Minibinder design against the P27 family phage terminase small subunit

The target was the P27 family phage terminase small subunit, possibly a single domain of it: MENENLNSKELKEVPDFSTELKKLKKIFKNIPKDKKNLVQKLIESAAFMSVELTKLENYISANGVSETYQNGENQYGTKTSTEASVYNTMIKNYTSIIKQLCELLPEGLPATKEGNALMNFVTKPKGK

The starting minibinder had this sequence: MSRAKKRYKSLKKSAKKMSDSELRSRYRAARKRVRSGDLSDEEFLEFLVLDAEVLERLLKEAQ

Co-folded model of the target and the binder:
């Protein structure tokens, strides 16, 4: 009987931070010098959130949004309500970061080339 | 309002009052814990708040 072992029915592959960062560095390698610090911060945060959003999505997929609070002596932590709150905050931050990165793409280049690469980073393999 | 939301708002107010040097120091410490993958809920929320504030200050510098 082979099932998804581990802990869920639909486990996405968690990307590696260095790999995600390399993808973003490639997309933004021709950034003007005066925006280098901003871009470095943006791509580091995006790579981090790509990894952590995948982990949280896997957790939520496996556990649902159940709130199992047990106060008192048996403190079983509820991972779902807190992780859902963290997830929502991270999605908000991530969306802002991607928006800023999109605004930094060179004007005049076909949006489909570098924009497509950025969109692939955002949607592959975390969603369809 | 949930505890996570109250904590988020409190952290956000605190981060906006930090000096640049304190913000960077705290942000770097939070980033270091990312590698462990073993962040508590509070640490994770703090990281997200610090990350957003660092970005906001960089956006001001870039304009």
């Amino acid at each position: 009987m082979e099932n998804e072992n581990l802990n869920s029915k639909e486990l996405k592959e968690v990307p590696d931070f260095s790999t995600e960062l390399k993808k973003l560095k490639k997309i933004f390698k021709n950034i003007p010098k005066d925006k280098k610090n901003l871009v470095q911060k943006l791509i580091e945060s995006a790579a981090f959130m790509s990894v952590e959003l995948t982990k949280l999505e896997n957790y939520i997929s496996a556990n649902g949004v159940s709130e199992t609070y047990q106060n008192g002596e048996n403190q079983y932590g509820t991972k779902t309500s807190t992780e859902a709150s963290v997830y929502n905050t991270m999605i908000k931050n991530y969306t802002s970061i991607i928006k800023q990165l999109c605004e930094l793409l060179p004007e005049g280049l076909p949006a489909t080339k570098e924009g497509n690469a950025l969109m692939n980073f955002v949607t592959k393999p975390k969603g369809k | 309002m949930s505890r996570a939301k109250k904590r988020y708002k409190s952290l956000k107010k605190s981060a906006k009052k930090m000096s640049d040097s304190e913000l960077r120091s705290r942000y770097r410490a939070a980033r270091k814990r990312v590698r462990s993958g073993d962040l508590s809920d509070e640490e994770f929320l703090e990281f997200l708040v610090l990350d957003a504030e660092v970005l906001e200050r960089l956006l001001k510098e870039a304009q």

All structures here were predicted, and every outcome was computed from their interfaces rather than measured.

The L48V replacement was predicted to be harmful. L48, on the binder's third helix, had lain against the target's V86, T89 and M90 and made a hydrogen bond to N93 involving the backbone. The mutant could not be placed reliably on the target. Valine is shorter and branches next to the backbone, so it may have fitted this largely nonpolar patch poorly.

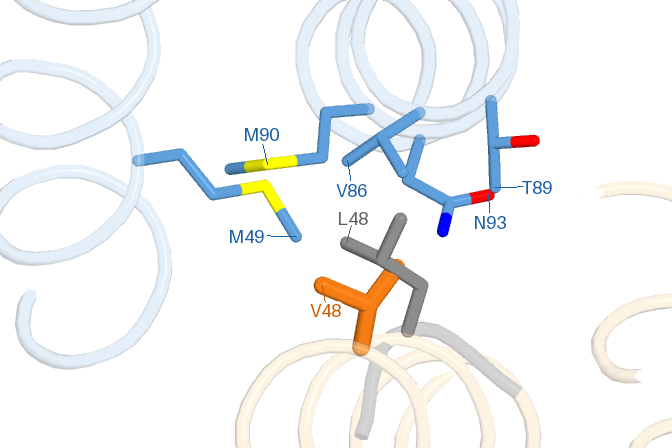
L48V beside target M49, V86, T89, M90 and N93, with the old side chain gray, the new one orange and target residues blue. These views use one predicted model apiece and draw its polar contacts as dashes; some don't hold up in repeat predictions, and the text doesn't count them.

With R31K, on the binder's second helix, predicted affinity held steady. Arginine had only grazed the target's E44 and F48, whereas lysine formed a salt bridge with E44. Exposed charge pairs compete with water, which may explain why this one added nothing. Arginine stayed.

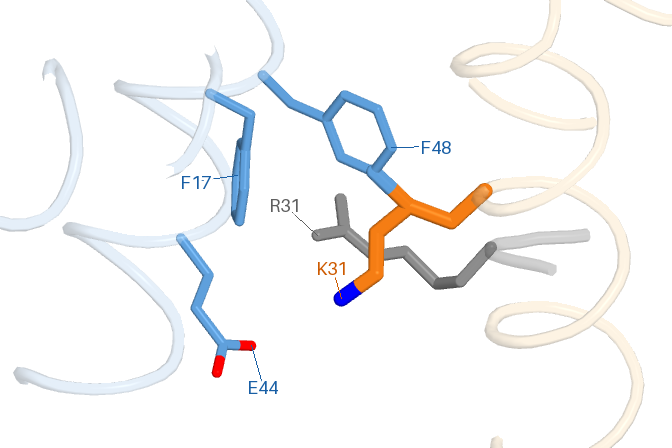
R31K with target residues F17, E44 and F48.

L48F ranked lower than the starting design. The leucine's contacts with target V86, T89, M90 and N93 gave way to an uncertain binding mode. Phenylalanine is also hydrophobic, so the trouble was probably the shape of its broad, rigid ring.

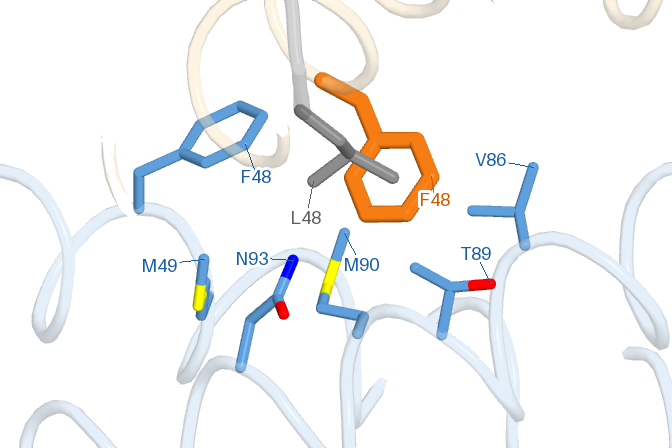
L48F among target residues F48, M49, V86, T89, M90 and N93.

Predicted affinity fell with V54K. The valine, on the binder's third helix, had rested against the target's K41, and the mutant had no dependable placement. Putting a positive charge beside that lysine plausibly turned a nonpolar contact into a repulsion.

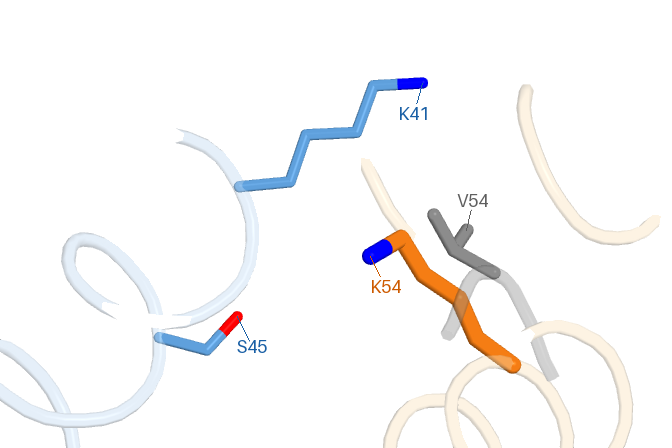
V54K near target K41 and S45.

L55S was predicted to boost binding. Leucine at this third-helix position had touched the target's L42, while serine made a hydrogen bond to the target's K41. Elsewhere, binder D41 gained contact with target V86. A small hydroxyl group able to accept a bond from lysine seemed to suit the spot better than hydrophobic bulk. This mutant became the best design so far.

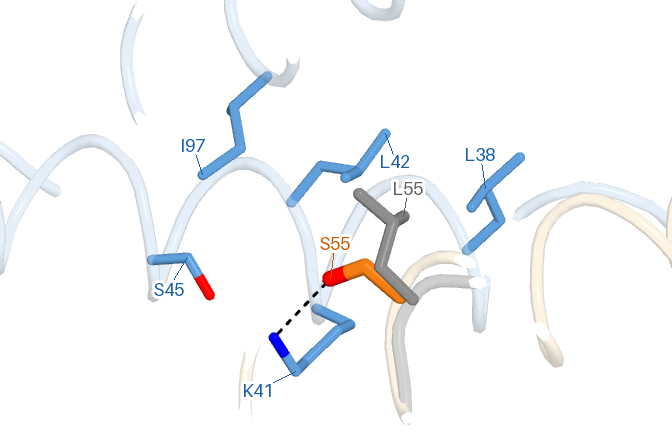
L55S with target L38, K41, L42, S45 and I97.

Adding F44M raised predicted affinity sharply. The phenylalanine, early in the binder's third helix, had contacted target F48, E52, V86 and M90. Methionine kept the hydrophobic partners and no longer touched E52, and binder R31 gained a salt bridge with target E44. The flexible side chain may have settled into the patch more easily than a ring, without crowding an acidic group. F44M was carried forward with L55S.

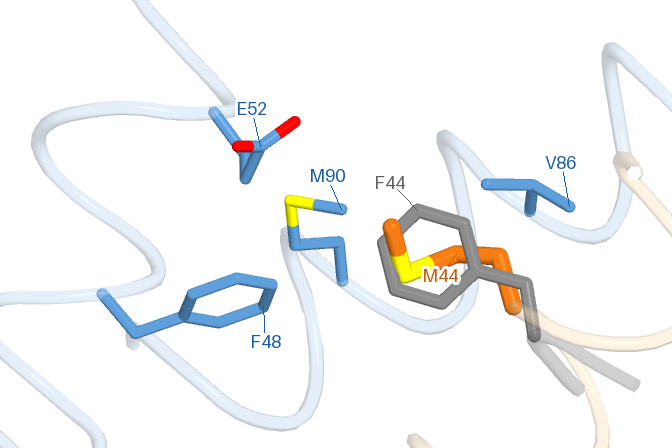
F44M among target F48, E52, V86 and M90.

D51P was predicted to be very harmful. In the middle of the binder's third helix, D51 had formed a salt bridge and a backbone hydrogen bond with target K41, as well as a hydrogen bond to target S45. No trustworthy complex emerged for the mutant. Proline lacks the carboxylate and tends to kink helices, and either could have mattered.

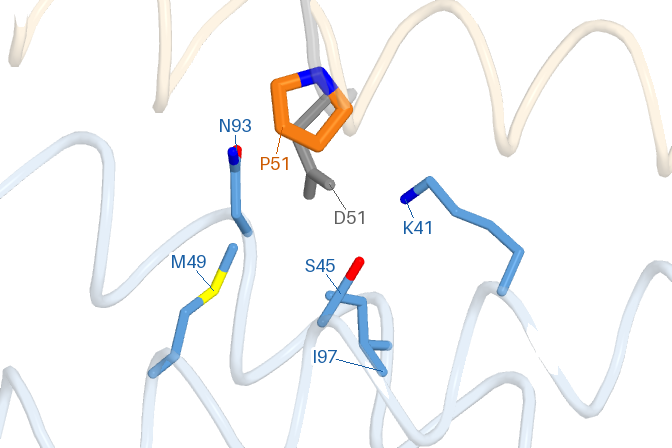
D51P laid onto the earlier design's pose, with target K41, S45, M49, N93 and I97.

The L45M mutant ranked level with the best design so far. Leucine, on the binder's third helix, had leaned on target V86, and methionine reached T89 as well. The wider contact brought no predicted gain, suggesting that either long nonpolar side chain would serve. Leucine was retained.

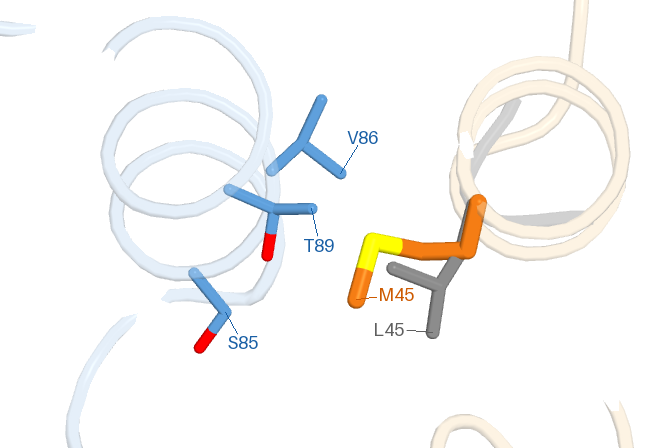
L45M beside target S85, V86 and T89.

Predicted affinity fell steeply with L48Y. Where leucine had fitted against target V86, T89 and M90 and bonded to N93, tyrosine left the binder without a well-defined position. As with phenylalanine, the ring was probably a poor fit, and its hydroxyl would be costly to bury without a partner.

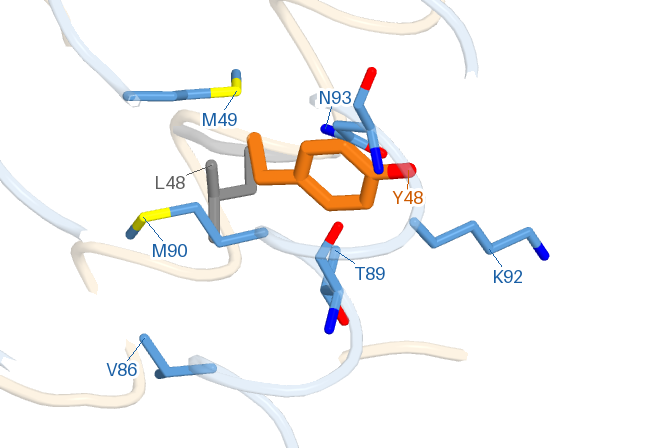
L48Y laid onto the earlier design's pose, with target M49, V86, T89, M90, K92 and N93.

A62L, at the end of the binder's third helix, was predicted to be harmless. Alanine had only brushed target L38, whereas leucine lay against both K35 and L38, and binder D41 picked up contact with target E83. Packing at a helix tip, which often frays, may count for little. The replacement was not kept.

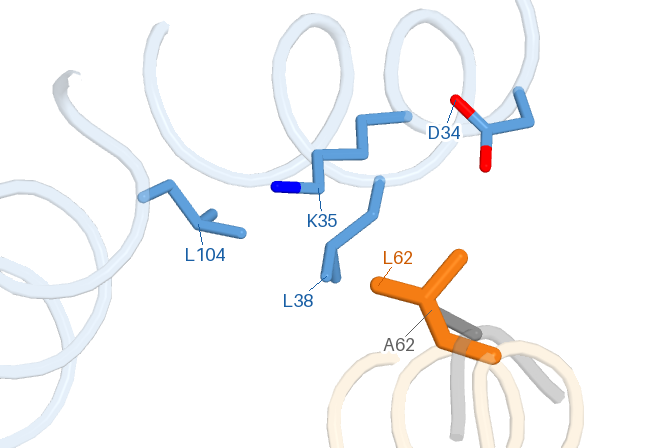
A62L near target D34, K35, L38 and L104.

The L58F replacement was predicted to diminish binding greatly. L58, late in the binder's third helix, had nestled against target L38 and K41, and the mutant's placement was unreliable. The ring may have been too bulky next to a lysine that binder D51 and S55 also engaged.

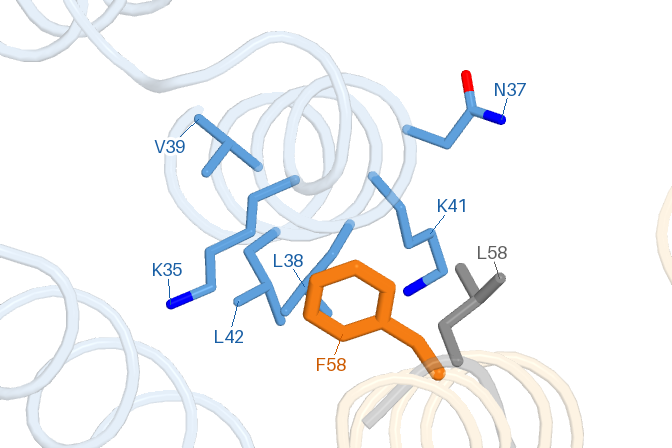
L58F laid onto the earlier design's pose, with target K35, N37, L38, V39, K41 and L42.

L48W ranked far lower than the best design so far. Leucine's seat on target V86, T89 and M90, next to N93, was exchanged for a complex that could not be modelled with confidence. Tryptophan, the largest side chain, added to the evidence that this site had a narrow tolerance for shape.

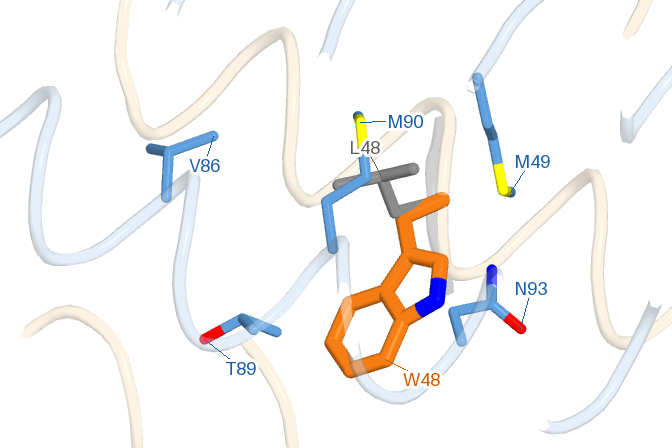
L48W among target M49, V86, T89, M90 and N93.

Trimming a side chain with L45A lowered predicted affinity. Leucine had reached target V86, but alanine made no consistent contact with the target. Since methionine had been tolerated here, the position appeared to need enough nonpolar length to span the gap.

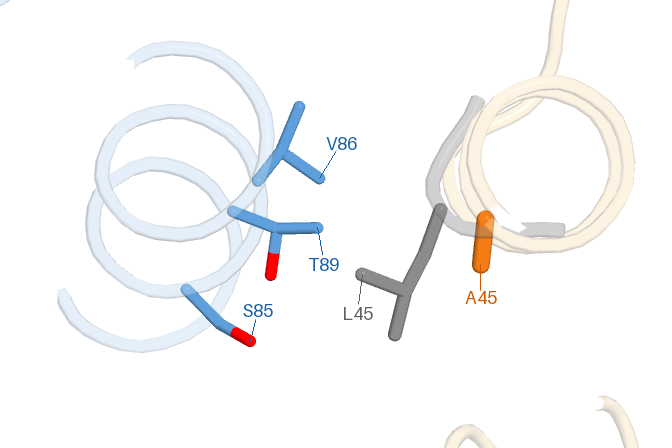
L45A beside target S85, V86 and T89.

Predicted affinity rose with A4M, on the binder's first helix. Alanine had touched target T82, and methionine extended the contact to S85. Binder D41 also gained a hydrogen bond to T82, while binder L45 lost its contact with V86. The longer side chain probably helped by covering more of this target helix, though the neighboring shifts may have contributed. A4M joined F44M and L55S in the best design so far.

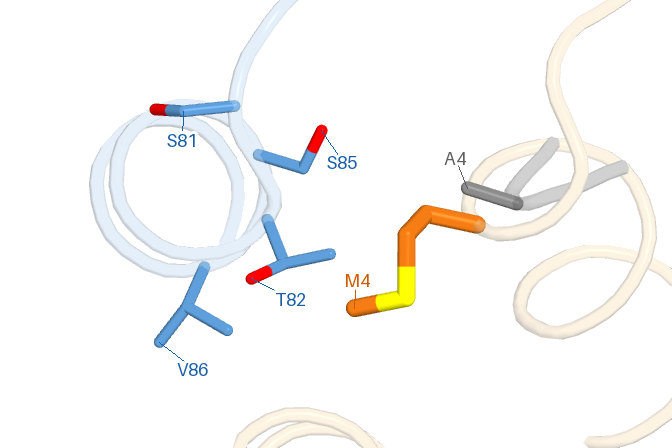
A4M with target S81, T82, S85 and V86.

D51E was predicted to diminish binding severely. Aspartate had tied the binder to target K41 and S45, while the glutamate mutant found no convincing placement. The charge was unchanged, so the added methylene presumably put the carboxylate out of register. Along with the proline result, this suggested that the site depended on aspartate's exact geometry.

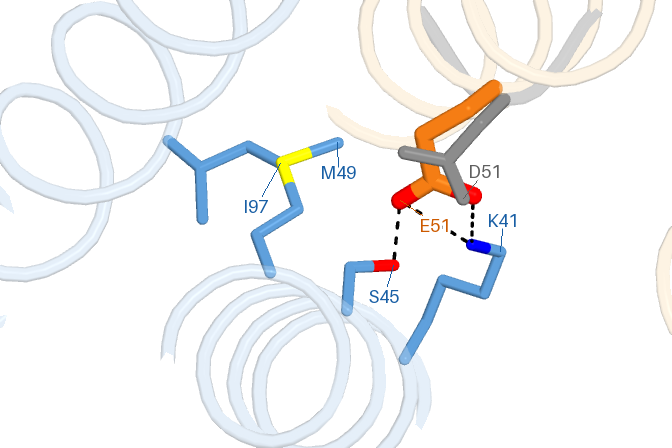
D51E near target K41, S45, M49 and I97.

Made again with M4 now present, L45M left predicted affinity essentially unchanged. In this background leucine lay against target T89, and methionine spread across S85, V86 and T89. Once more, reaching additional residues gave no predicted advantage, and leucine stayed.

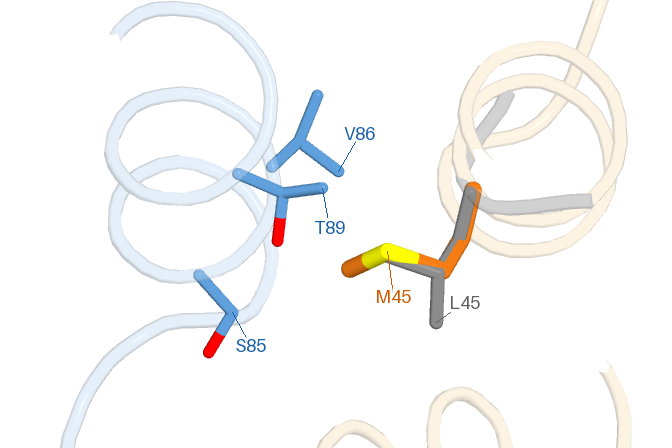
L45M in the M4 background, with target S85, V86 and T89.

A62L also ranked about the same when repeated in the M4 background. Alanine had skimmed target K35 and L38, and leucine settled on K35 alone. Binder L48 gained contact with target M49, while binder Y27 lost its packing against target K41. These shifts had no clear net effect, and alanine was retained.

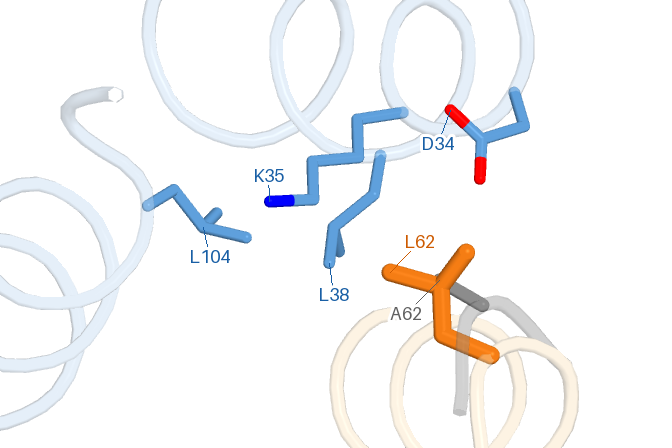
A62L in the M4 background, with target D34, K35, L38 and L104.

The L48I replacement caused a large fall in predicted affinity. Isoleucine preserved leucine's contacts with target T89 and M90 and the backbone hydrogen bond to N93, and it also pressed against N93. The contacts therefore did not explain the loss. Like valine, isoleucine branches next to the backbone, which may have strained the helix or its fit.

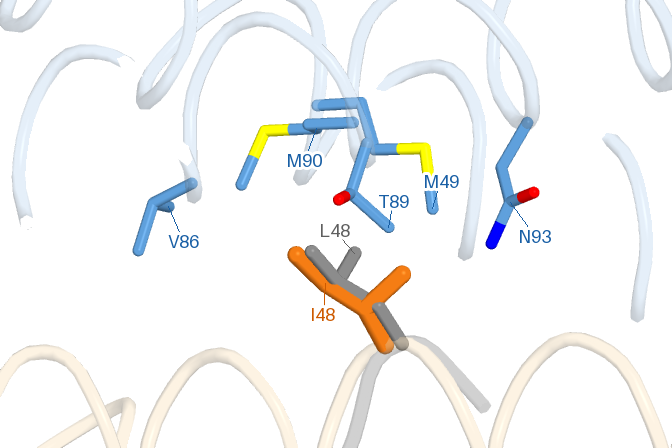
L48I among target M49, V86, T89, M90 and N93.

Y8E, on the binder's first helix, was predicted to be neither helpful nor harmful. Tyrosine had rested on target T89, and glutamate kept that contact while adding a hydrogen bond to it. The aromatic ring seemed dispensable, perhaps because the new bond made up for it. Tyrosine stayed.

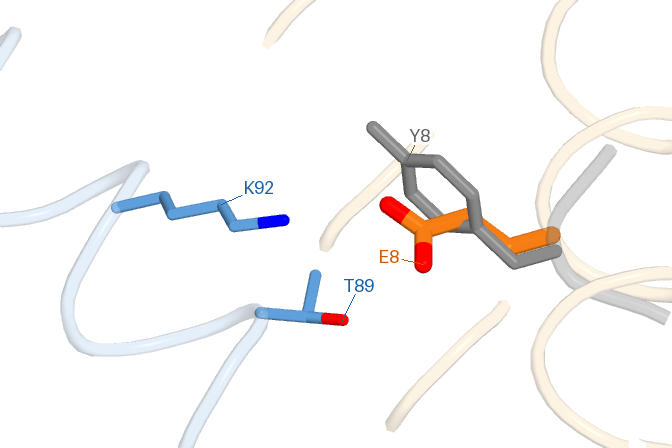
Y8E beside target T89 and K92.

The best design overall carried A4M, F44M and L55S. It ranked far higher than the starting design, and its interface was predicted with confidence. Its sequence was: MSRMKKRYKSLKKSAKKMSDSELRSRYRAARKRVRSGDLSDEEMLEFLVLDAEVSERLLKEAQ

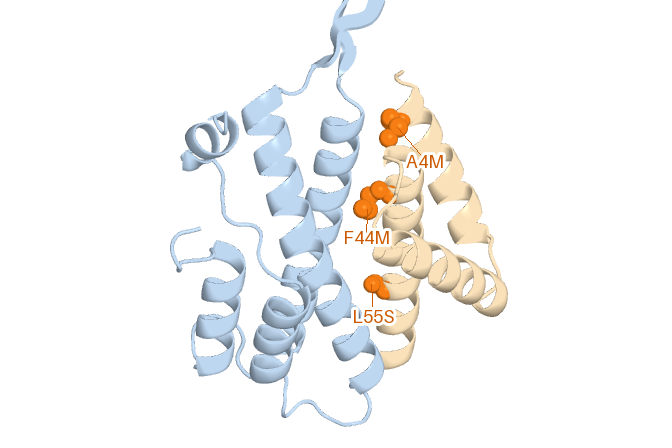
The whole final complex, with the target pale blue, the binder pale orange and the side chains that differ from the start as orange spheres.

The predictions favored a binder whose third helix carried most of the interface, meeting a largely nonpolar patch at one end and the target's K41 at the other. On the patch formed by target F48, V86, T89 and M90, they preferred flexible methionine to phenylalanine at binder position 44, leucine over every alternative tried at 48, and a long nonpolar side chain, leucine or methionine, at 45. Binder V34 and F47 also lay against target F48, but were never varied.

Around target K41, the predictions favored aspartate at binder position 51, which also bonded to target S45, a small hydrogen-bonding serine at 55, and nonpolar valine and leucine at 54 and 58. Binder Y27 and L59, both untested, added packing against target K41 and against target L38 and Q100, respectively. On the first helix, methionine at binder position 4 was predicted to help, reaching target T82 and S85.

The replacements to avoid, by these predictions, were aromatic rings at binder positions 48 and 58, valine or isoleucine at 48, proline or even glutamate at 51, lysine at 54 and alanine at 45. Extra contacts from binder positions 8, 31 and 62 made little difference. The predictions favored side chains of the right shape and reach at the main sites over simply touching more of the target.